# Reading side-chain replacements in a minibinder against an RlpA-like protein

The starting design is a 67-residue minibinder that lays a long loop and its second helix against an RlpA-like double-psi beta-barrel protein from Agaricales.

Target: MTTTIFPPSVASTPIDLDKPGPKPIELEPEKRTTHTGRGTWFYPGLGNCGQENTVNDPIIAIPETLYDQNGGSNCGQWIHITDVSTGKVAYGRTADSCPGCGSGDLDMSPEVFQQFTDLSVGEISISWYFLPQGESPPS

Starting design: QETLLERIYKKRGEGKLYLKIGDKIIPMSPHESANLRSASEEEIREFFSEHFGVTDEEFEKLLKEIQ

Predicted starting complex, target first:
């Protein structure tokens, strides 16, 4: 049985049932696109994903251009975020779009940003990628 | 209708937002899609106090200035 969805409708290589060393249904790791940019924070409210969010919700606003390119499909999708300067990791759930963000920037709820540093810092350098659709971060 | 948080923040050059209360500078991200309507006066007061050390006196002065 093949793993399911190909990224953006591109056909992948056929499954060869005669492959040596069969872990017959190994989870094919999704190709991650790693982004780099600025991490900032904002005071949440009603977001583009249609939910009212608060400062205590672990949510992310992604760049508006990316949100629009994906037609809102990232709503609810989790993001793995690394603070480049410290190596700290935190997770946030896509809940909004950020019109003022450049490519690779994320705007974070205070809950997420504070996992990295104090809000008074305002901005950090980050590296991040989406988790596969429907996946949650480790507990 | 403009929320309290929207009325508090000032625009500075290059389209960035900030708030100055006494000697405290409280940045706001360039993100403009946040729903500023969710913040009540008491929520904002508590948030500023907890995260930026804004005193009740400073906050009351701010409210008078933006009214």
């Amino acid at each position: 049985m093949t793993t399911t969805i190909f990224p953006p409708s591109v056909a992948s290589t056929p499954i060869d049932l005669d492959k040596p060393g069969p872990k017959p249904i190994e989870l094919e790791p999704e190709k991650r696109t790693t982004h780099t940019g600025r991490g900032t924070w904002f005071y949440p409210g009603l977001g583009n994903c249609g939910q009212e969010n608060t400062v205590n919700d672990p949510i992310i606003a992604i760049p508006e251009t990316l949100y629009d390119q994906n037609g809102g499909s990232n709503c609810g999708q989790w993001i793995h975020i690394t603070d480049v300067s410290t190596g700290k990791v935190a997770y946030g759930r896509t809940a909004d779009s950020c019109p003022g963000c450049g490519s690779g920037d994320l705007d974070m709820s205070p809950e997420v940003f504070q996992q990295f540093t104090d809000l008074s810092v305002g901005e950090i350098s980050i590296s991040w990628y989406f988790l596969p659709q429907g996946e949650s971060p480790p507990s | 209708q403009e929320t309290l948080l929207e009325r508090i923040y000032k625009k500075r050059g290059e389209g960035k937002l900030y708030l100055k209360i006494g000697d405290k500078i409280i940045p706001m991200s360039p993100h403009e899609s946040a729903n500023l309507r969710s913040a009540s006066e008491e929520e904002i007061r508590e948030f500023f106090s907890e995260h930026f050390g804004v005193t009740d006196e400073e906050f009351e002065k701010l409210l008078k200035e933006i009214q």

In the binder's loop, S29 pairs backbone to backbone with target W41, and H31 rests on target F42. From helix 2, F47, H51 and F52 cover a largely hydrophobic target patch that includes W41, Y43 and L119.

All structures here are computed, and outcomes come from predicted interface scores, not measured affinities. Each round replaces binder residues in the working design, the best so far, and is compared with it.

## Round 1: S29R+E32I+F47Y+H51L

S29 hydrogen-bonds to target W41 and D107, while E32 grazes target P99. F47 packs against the target's W41, Y43, V55, P110 and L119, and H51 bonds to target Q114.

The modelled interaction gets weaker, and no reliable pose emerges. Leucine cannot make the Q114 bond and arginine may crowd the loop, but the four effects cannot be separated.

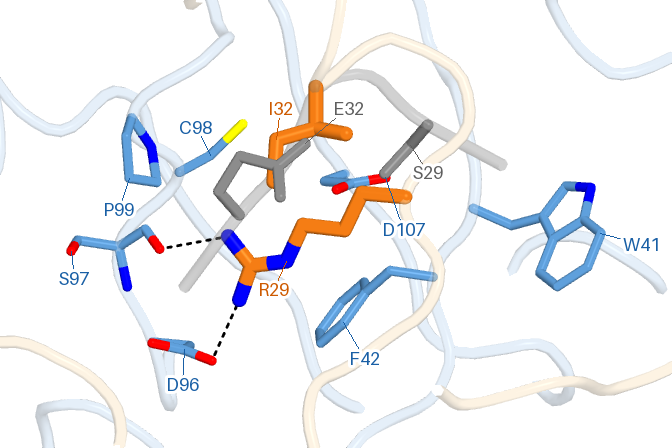
S29R and E32I near target W41, P99 and D107, with old side chains gray, new ones orange and target residues blue. The close-ups each come from a single predicted structure, whose polar contacts are dashed; only those that persist from model to model count as bonds in the text.

## Round 2: N35Q+S38N

Both loop residues grow. N35 lies against target G45, and S38 brushes target P44, G45 and E52.

This variant is predicted to bind worse and cannot be placed with confidence. The loop may have little room for longer side chains. The starting design stays.

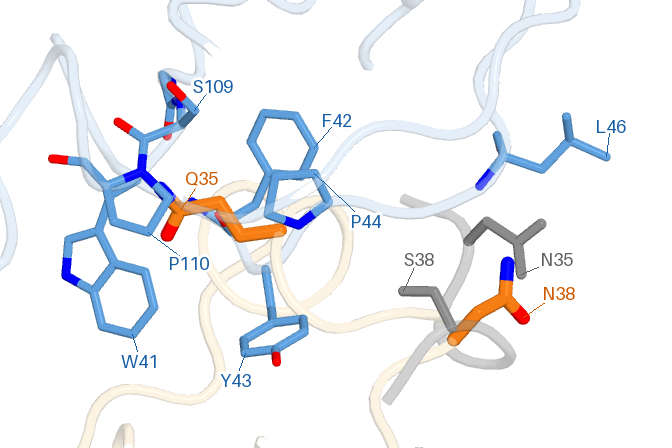
N35Q and S38N laid onto the earlier pose, near target Y43, P44 and L46.

## Round 3: L36P+H51N

L36, in the loop, only skims target Y43. H51 bonds to target Q114 and leans on L119.

The modelled interaction gets much stronger, and both replacements enter the working design. N51 keeps both of histidine's contacts, while P36 has no lasting target partner. Elsewhere, binder I26 gains packing on target W41, and binder H31 stops packing on target D107. Proline restricts the backbone and may preshape the loop, though neither replacement is tested alone.

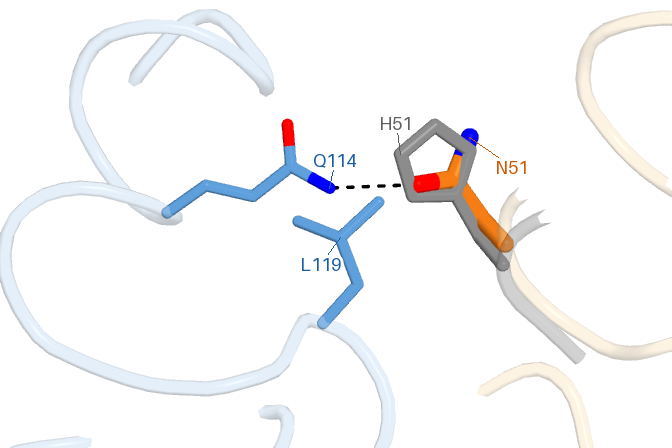
H51N beside target Q114 and L119.

## Round 4: F47V

A small branched side chain replaces the helix 2 ring that spans target W41, Y43, V55, P110 and L119.

Predicted binding is far worse, with no trustworthy pose. Valine is hydrophobic too, but probably too short to fill the space between these residues.

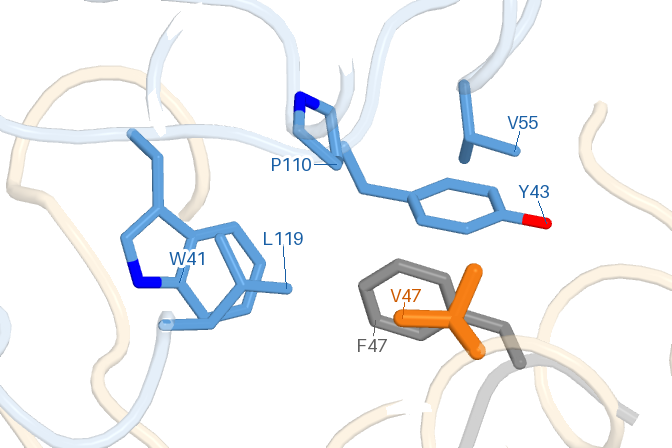
F47V among target W41, Y43, V55, P110 and L119.

## Round 5: H31Y

H31, which packs on target F42, becomes a larger aromatic residue.

By the score the variant is far inferior, and its placement is uncertain. The site seems to suit histidine's compact polar ring rather than any aromatic group.

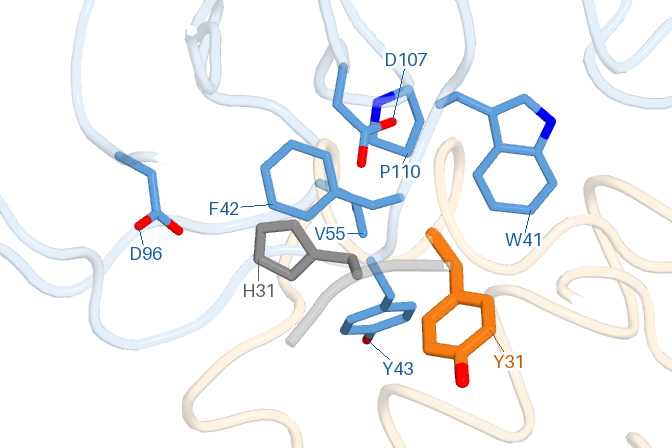
H31Y laid onto the earlier pose, near target F42, D96 and D107.

## Round 6: L5A+Y9S+I44L+F52M

L5 in helix 1 packs on target Y43, which Y9 and I44 touch lightly. F52 covers target W41, L119 and S120.

The modelled interaction weakens sharply, leaving no dependable pose. Shrinking two side chains and removing the F52 ring plausibly strips cover from both target aromatics at once.

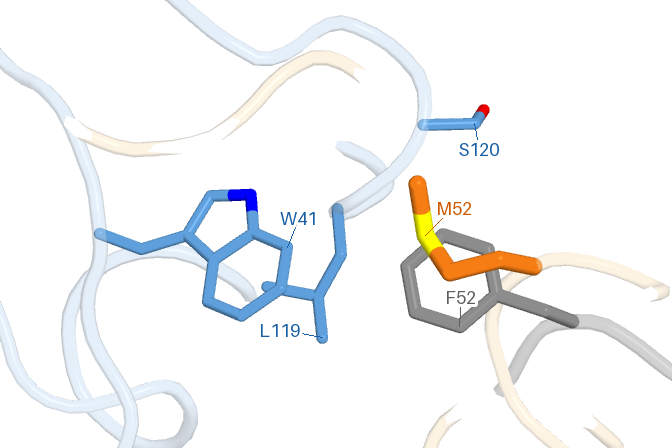
F52M beside target W41, L119 and S120.

## Round 7: G13F+L17N+R37H+N51H

G13 in helix 1 and L17 in a loop have no persistent target contact. R37 forms a salt bridge with target E52, and N51 contacts target Q114 and L119.

The combination is predicted to bind better, and all four replacements carry forward. H37 gives up the salt bridge and merely grazes target L46 and E52, H51 takes over asparagine's contacts, and F13 and N17 stay off the interface. The contacts do not explain the gain, though it suggests the salt bridge is dispensable.

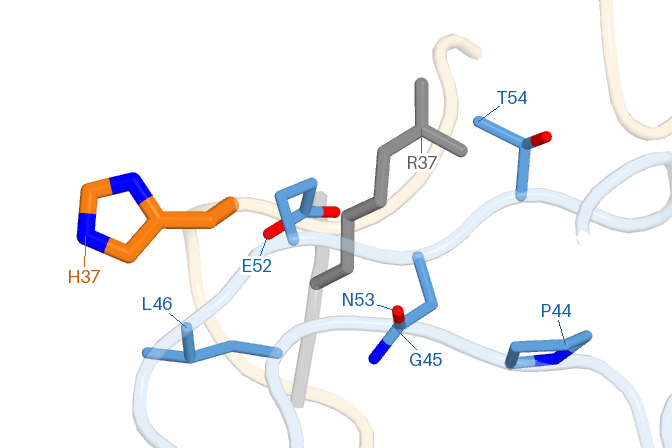
R37H near target G45, L46 and E52.

## Round 8: F13M

F13, which makes no stable contact with the target, becomes a flexible methionine.

The variant is superior by the score and becomes the working design. M13 has no steady target partner either, so the benefit is presumably indirect, perhaps through the binder's own packing.

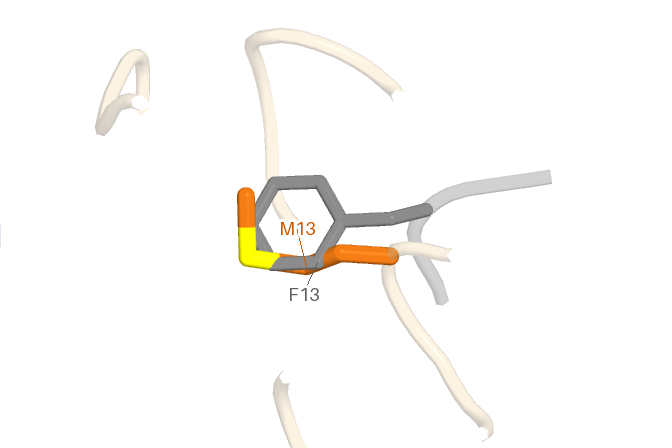
F13M, with no target residue close enough to draw.

## Round 9: I26R+H31R+N35G+F47L

I26, on the binder's second strand, packs on target W41. H31 now bonds to target D96 as well as touching F42, N35 bonds to the backbone of target L46, and F47 fills the hydrophobic patch.

Predicted binding falls steeply, and the pose is unresolved. Glycine cannot make a side-chain bond and leucine covers less than phenylalanine, so several losses may add up.

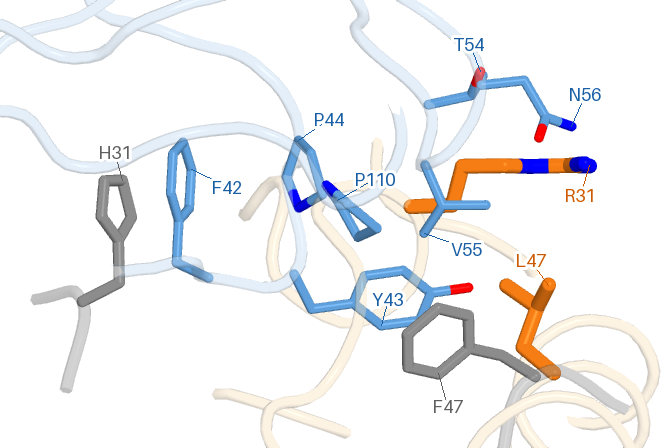
F47L and H31R laid onto the earlier pose, near target F42, Y43, V55 and P110.

## Round 10: I26Y+F47L+H51Y+F52M

I26, F47 and F52 all pack against target W41, while H51 bonds to target Q114.

The design is predicted to bind much worse and has no convincing pose. The new tyrosines apparently cannot make up for rings removed elsewhere, or are poor fits themselves.

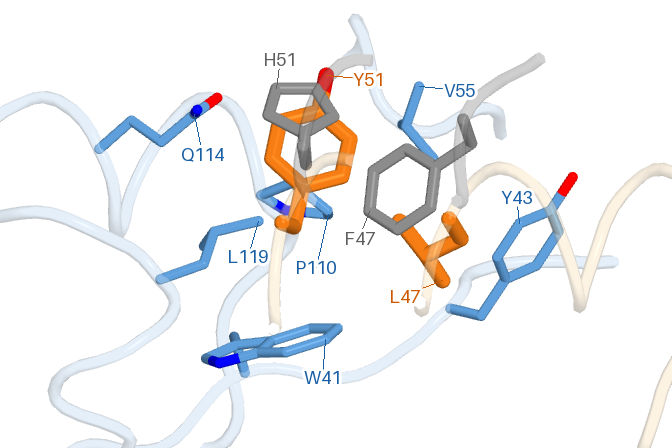
F47L and H51Y near target W41, Y43, Q114 and L119.

## Round 11: E43P+F52S

In helix 2, E43 barely reaches target Y43, while F52 lies on target W41, L119 and S120.

The modelled interaction is far weaker, with no settled pose. Proline may distort the helix, and serine offers little hydrophobic surface; either could be responsible.

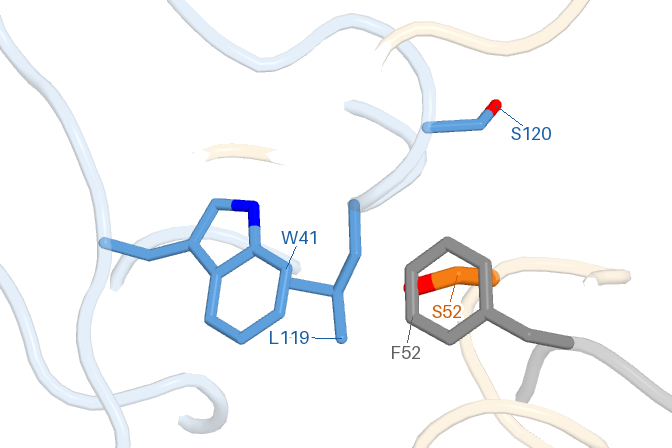
F52S beside target W41, L119 and S120.

## Round 12: N17G+H31K+H37R+S38P

N17 sits off the interface, H31 contacts target F42 and D96, and H37 and S38 lightly touch target E52.

The score puts this variant far below the working design. Yet K31 stays on target F42 and forms a salt bridge with D96, while R37 bridges to target E52 and packs on G45. G17 and P38 have no steady contact, and binder I44 loses its packing on target Y43. A changed loop shape may cost more than the charge pairs return.

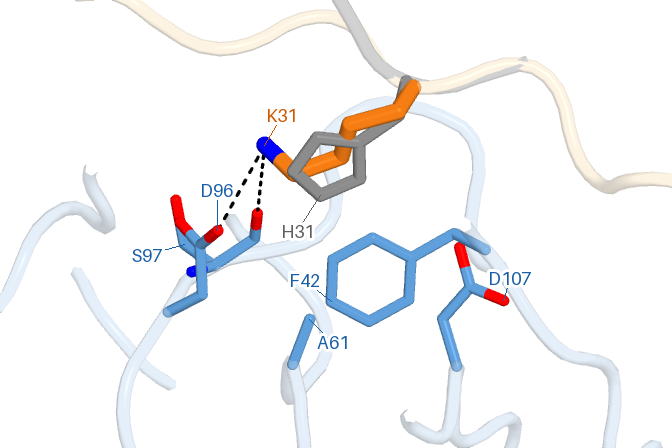
H31K near target F42, D96 and D107.

## Round 13: P27Q

Loop residue P27 makes a backbone hydrogen bond to target W41 and packs on target S120 and G122.

The modelled interaction gets weaker. Q27 keeps the W41 and G122 contacts and adds a bond to target E123, but loses S120. Proline's snug, rigid ring is probably worth more than the extra bond.

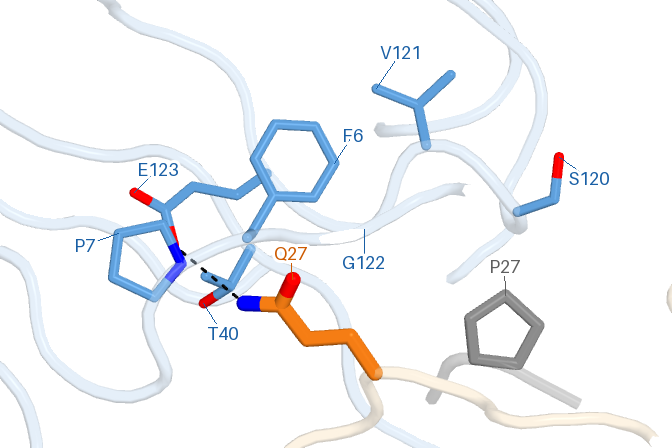
P27Q near target S120, G122 and E123.

## Round 14: S38E

S38, in slight contact with target E52, becomes longer and negatively charged.

Predicted binding is much worse. E38 holds no steady target contact, and binder I44 again stops packing on target Y43. Repulsion from target E52 could contribute, as could the loss of a small residue that suits the loop.

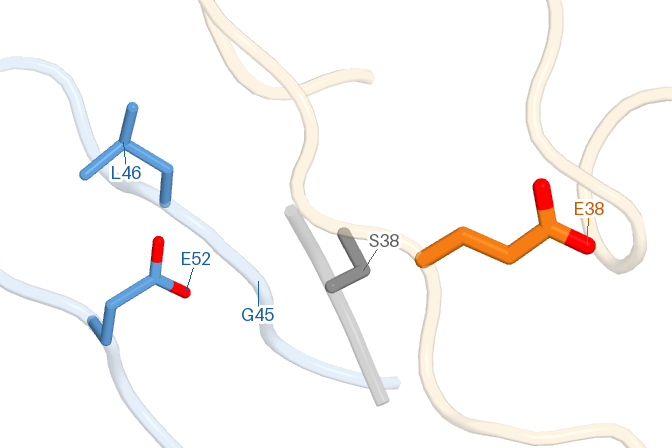
S38E near target G45, L46 and E52.

## Round 15: S38N

The same serine, at the edge of target E52, now becomes a neutral amide.

This variant is also far inferior by the score, although N38 packs on target E52. Charge alone therefore cannot explain this position. More likely, serine's small size or hydroxyl supports the local loop shape.

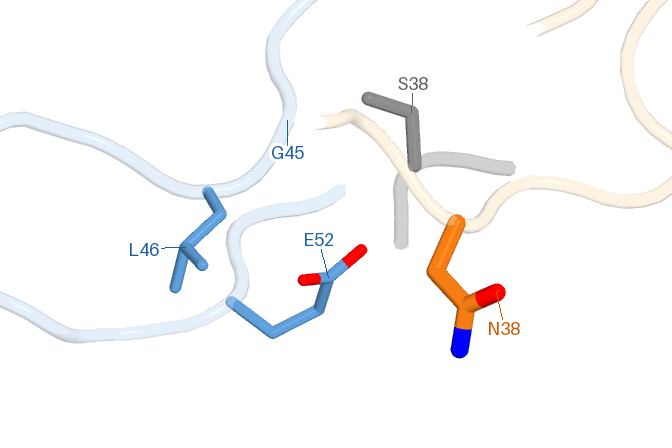
S38N near target G45, L46 and E52.

## Round 16: S29Y+P30E+F47T+H51L

S29 bonds to target W41 and D107, and P30 skims D107. F47 occupies the hydrophobic patch, with H51 bonded to target Q114.

The modelled interaction gets much weaker, and no pose is credible. Losing the F47 ring might suffice, given round 4, but the loop also gains bulk and a negative charge near target D107.

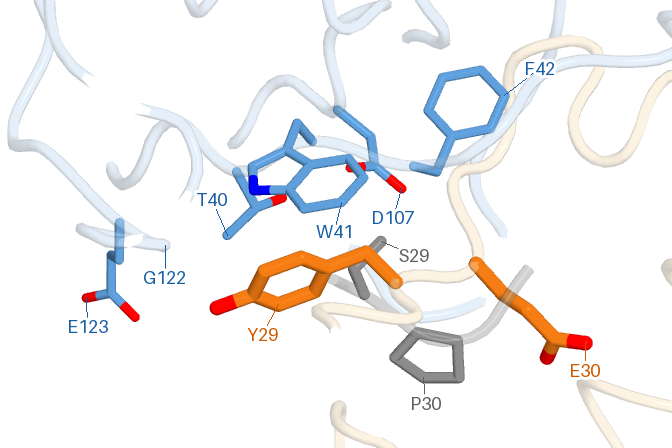
S29Y and P30E laid onto the earlier pose, near target W41, F42 and D107.

## Round 17: I44D

I44 in helix 2 packs against target Y43 and is exchanged for a short acidic residue.

The variant is predicted to bind far worse, even though D44 still packs on target Y43 and adds a hydrogen bond to it. Partly burying a carboxylate probably costs more in lost hydration than that bond repays.

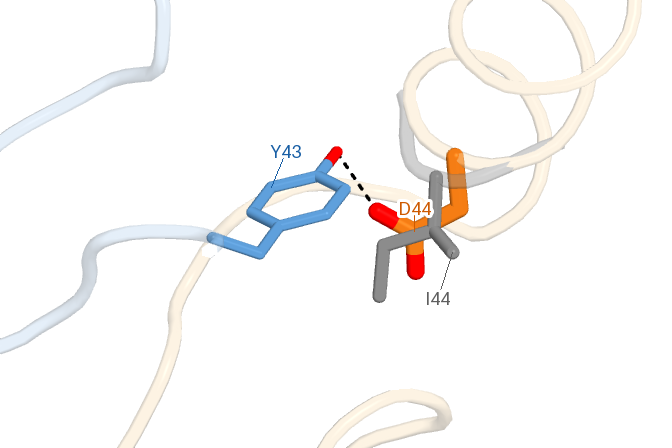
I44D against target Y43.

## Round 18: S29Q+P30K+F47I+H51S

S29 and P30 sit by target D107, with S29 also paired to target W41. F47 and H51 both rest on target L119, and H51 bonds to Q114.

Predicted binding drops a long way, and the pose is uncertain. Isoleucine and serine likely leave the patch underfilled, though the loop replacements may share the blame.

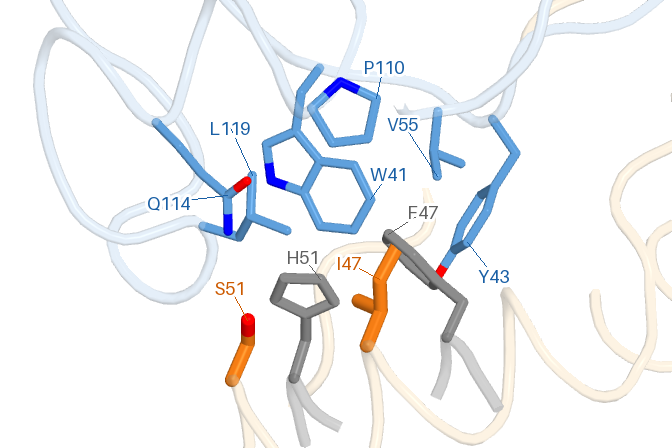
F47I and H51S near target W41, Y43, Q114 and L119.

## Round 19: S29G+F52Q

S29 bonds to target D107 and the W41 backbone, while F52 packs on target W41, L119 and S120.

The modelled interaction is much weaker. G29 keeps the backbone pairing but loses D107, and Q52 only grazes phenylalanine's former partners. Binder P30 gains contact with target G100, and binder H31 with target C98 and D107, while binder I44 loses target Y43. The new loop contacts seem unable to offset these losses.

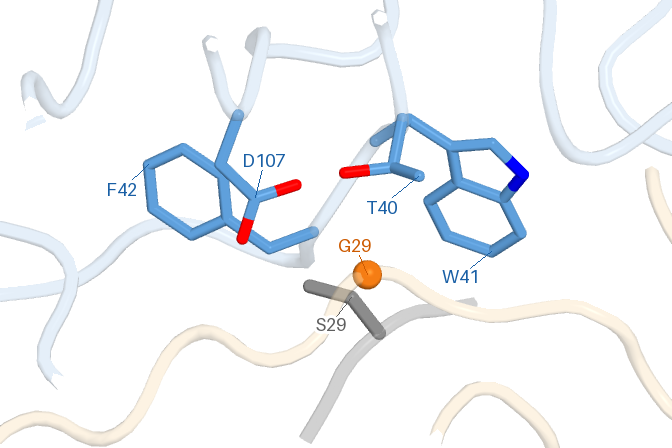
S29G near target W41 and D107.

## What this target wants from a binder

The best design comes from round 8. It carries G13M+L17N+L36P+R37H, has a confident modelled interface and is predicted to bind far better than the start.

Final design: QETLLERIYKKRMEGKNYLKIGDKIIPMSPHESANPHSASEEEIREFFSEHFGVTDEEFEKLLKEIQ

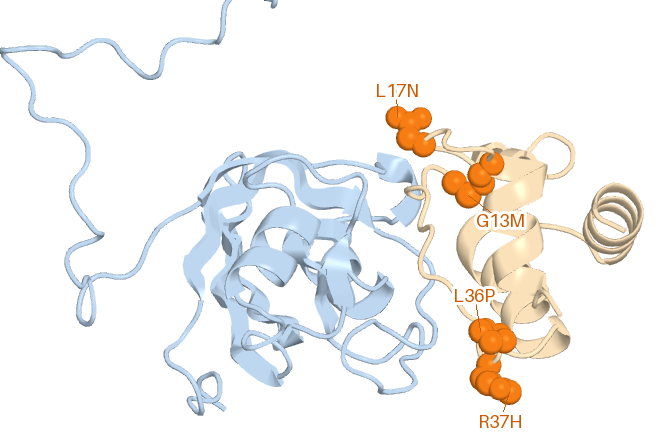
The final complex, with the target pale blue, the binder pale orange and side chains that differ from the start as orange spheres.

The predictions favor hydrophobic cover for target W41, Y43 and L119: phenylalanine at binder position 47, nonpolar residues at 44 and probably 5 and 26, and phenylalanine at 52, though the last three positions change only alongside others. At 51, histidine and asparagine both supply the hydrogen bond to target Q114.

In the binder's loop, they favor compact residues: P27 against target S120 and G122, S29 bonded to target W41 and D107, H31 at target F42 and D96, N35 at the target L46 backbone, and serine at 38. The retained replacements lie at or beyond the edge of the interface, so shaping the binder around its existing contacts looks useful.

The predictions argue against shrinking the helix 2 aromatics, putting an acid against target Y43, or enlarging residues 31 and 38. An added hydrogen bond or salt bridge is not, by itself, a sign of stronger modelled binding.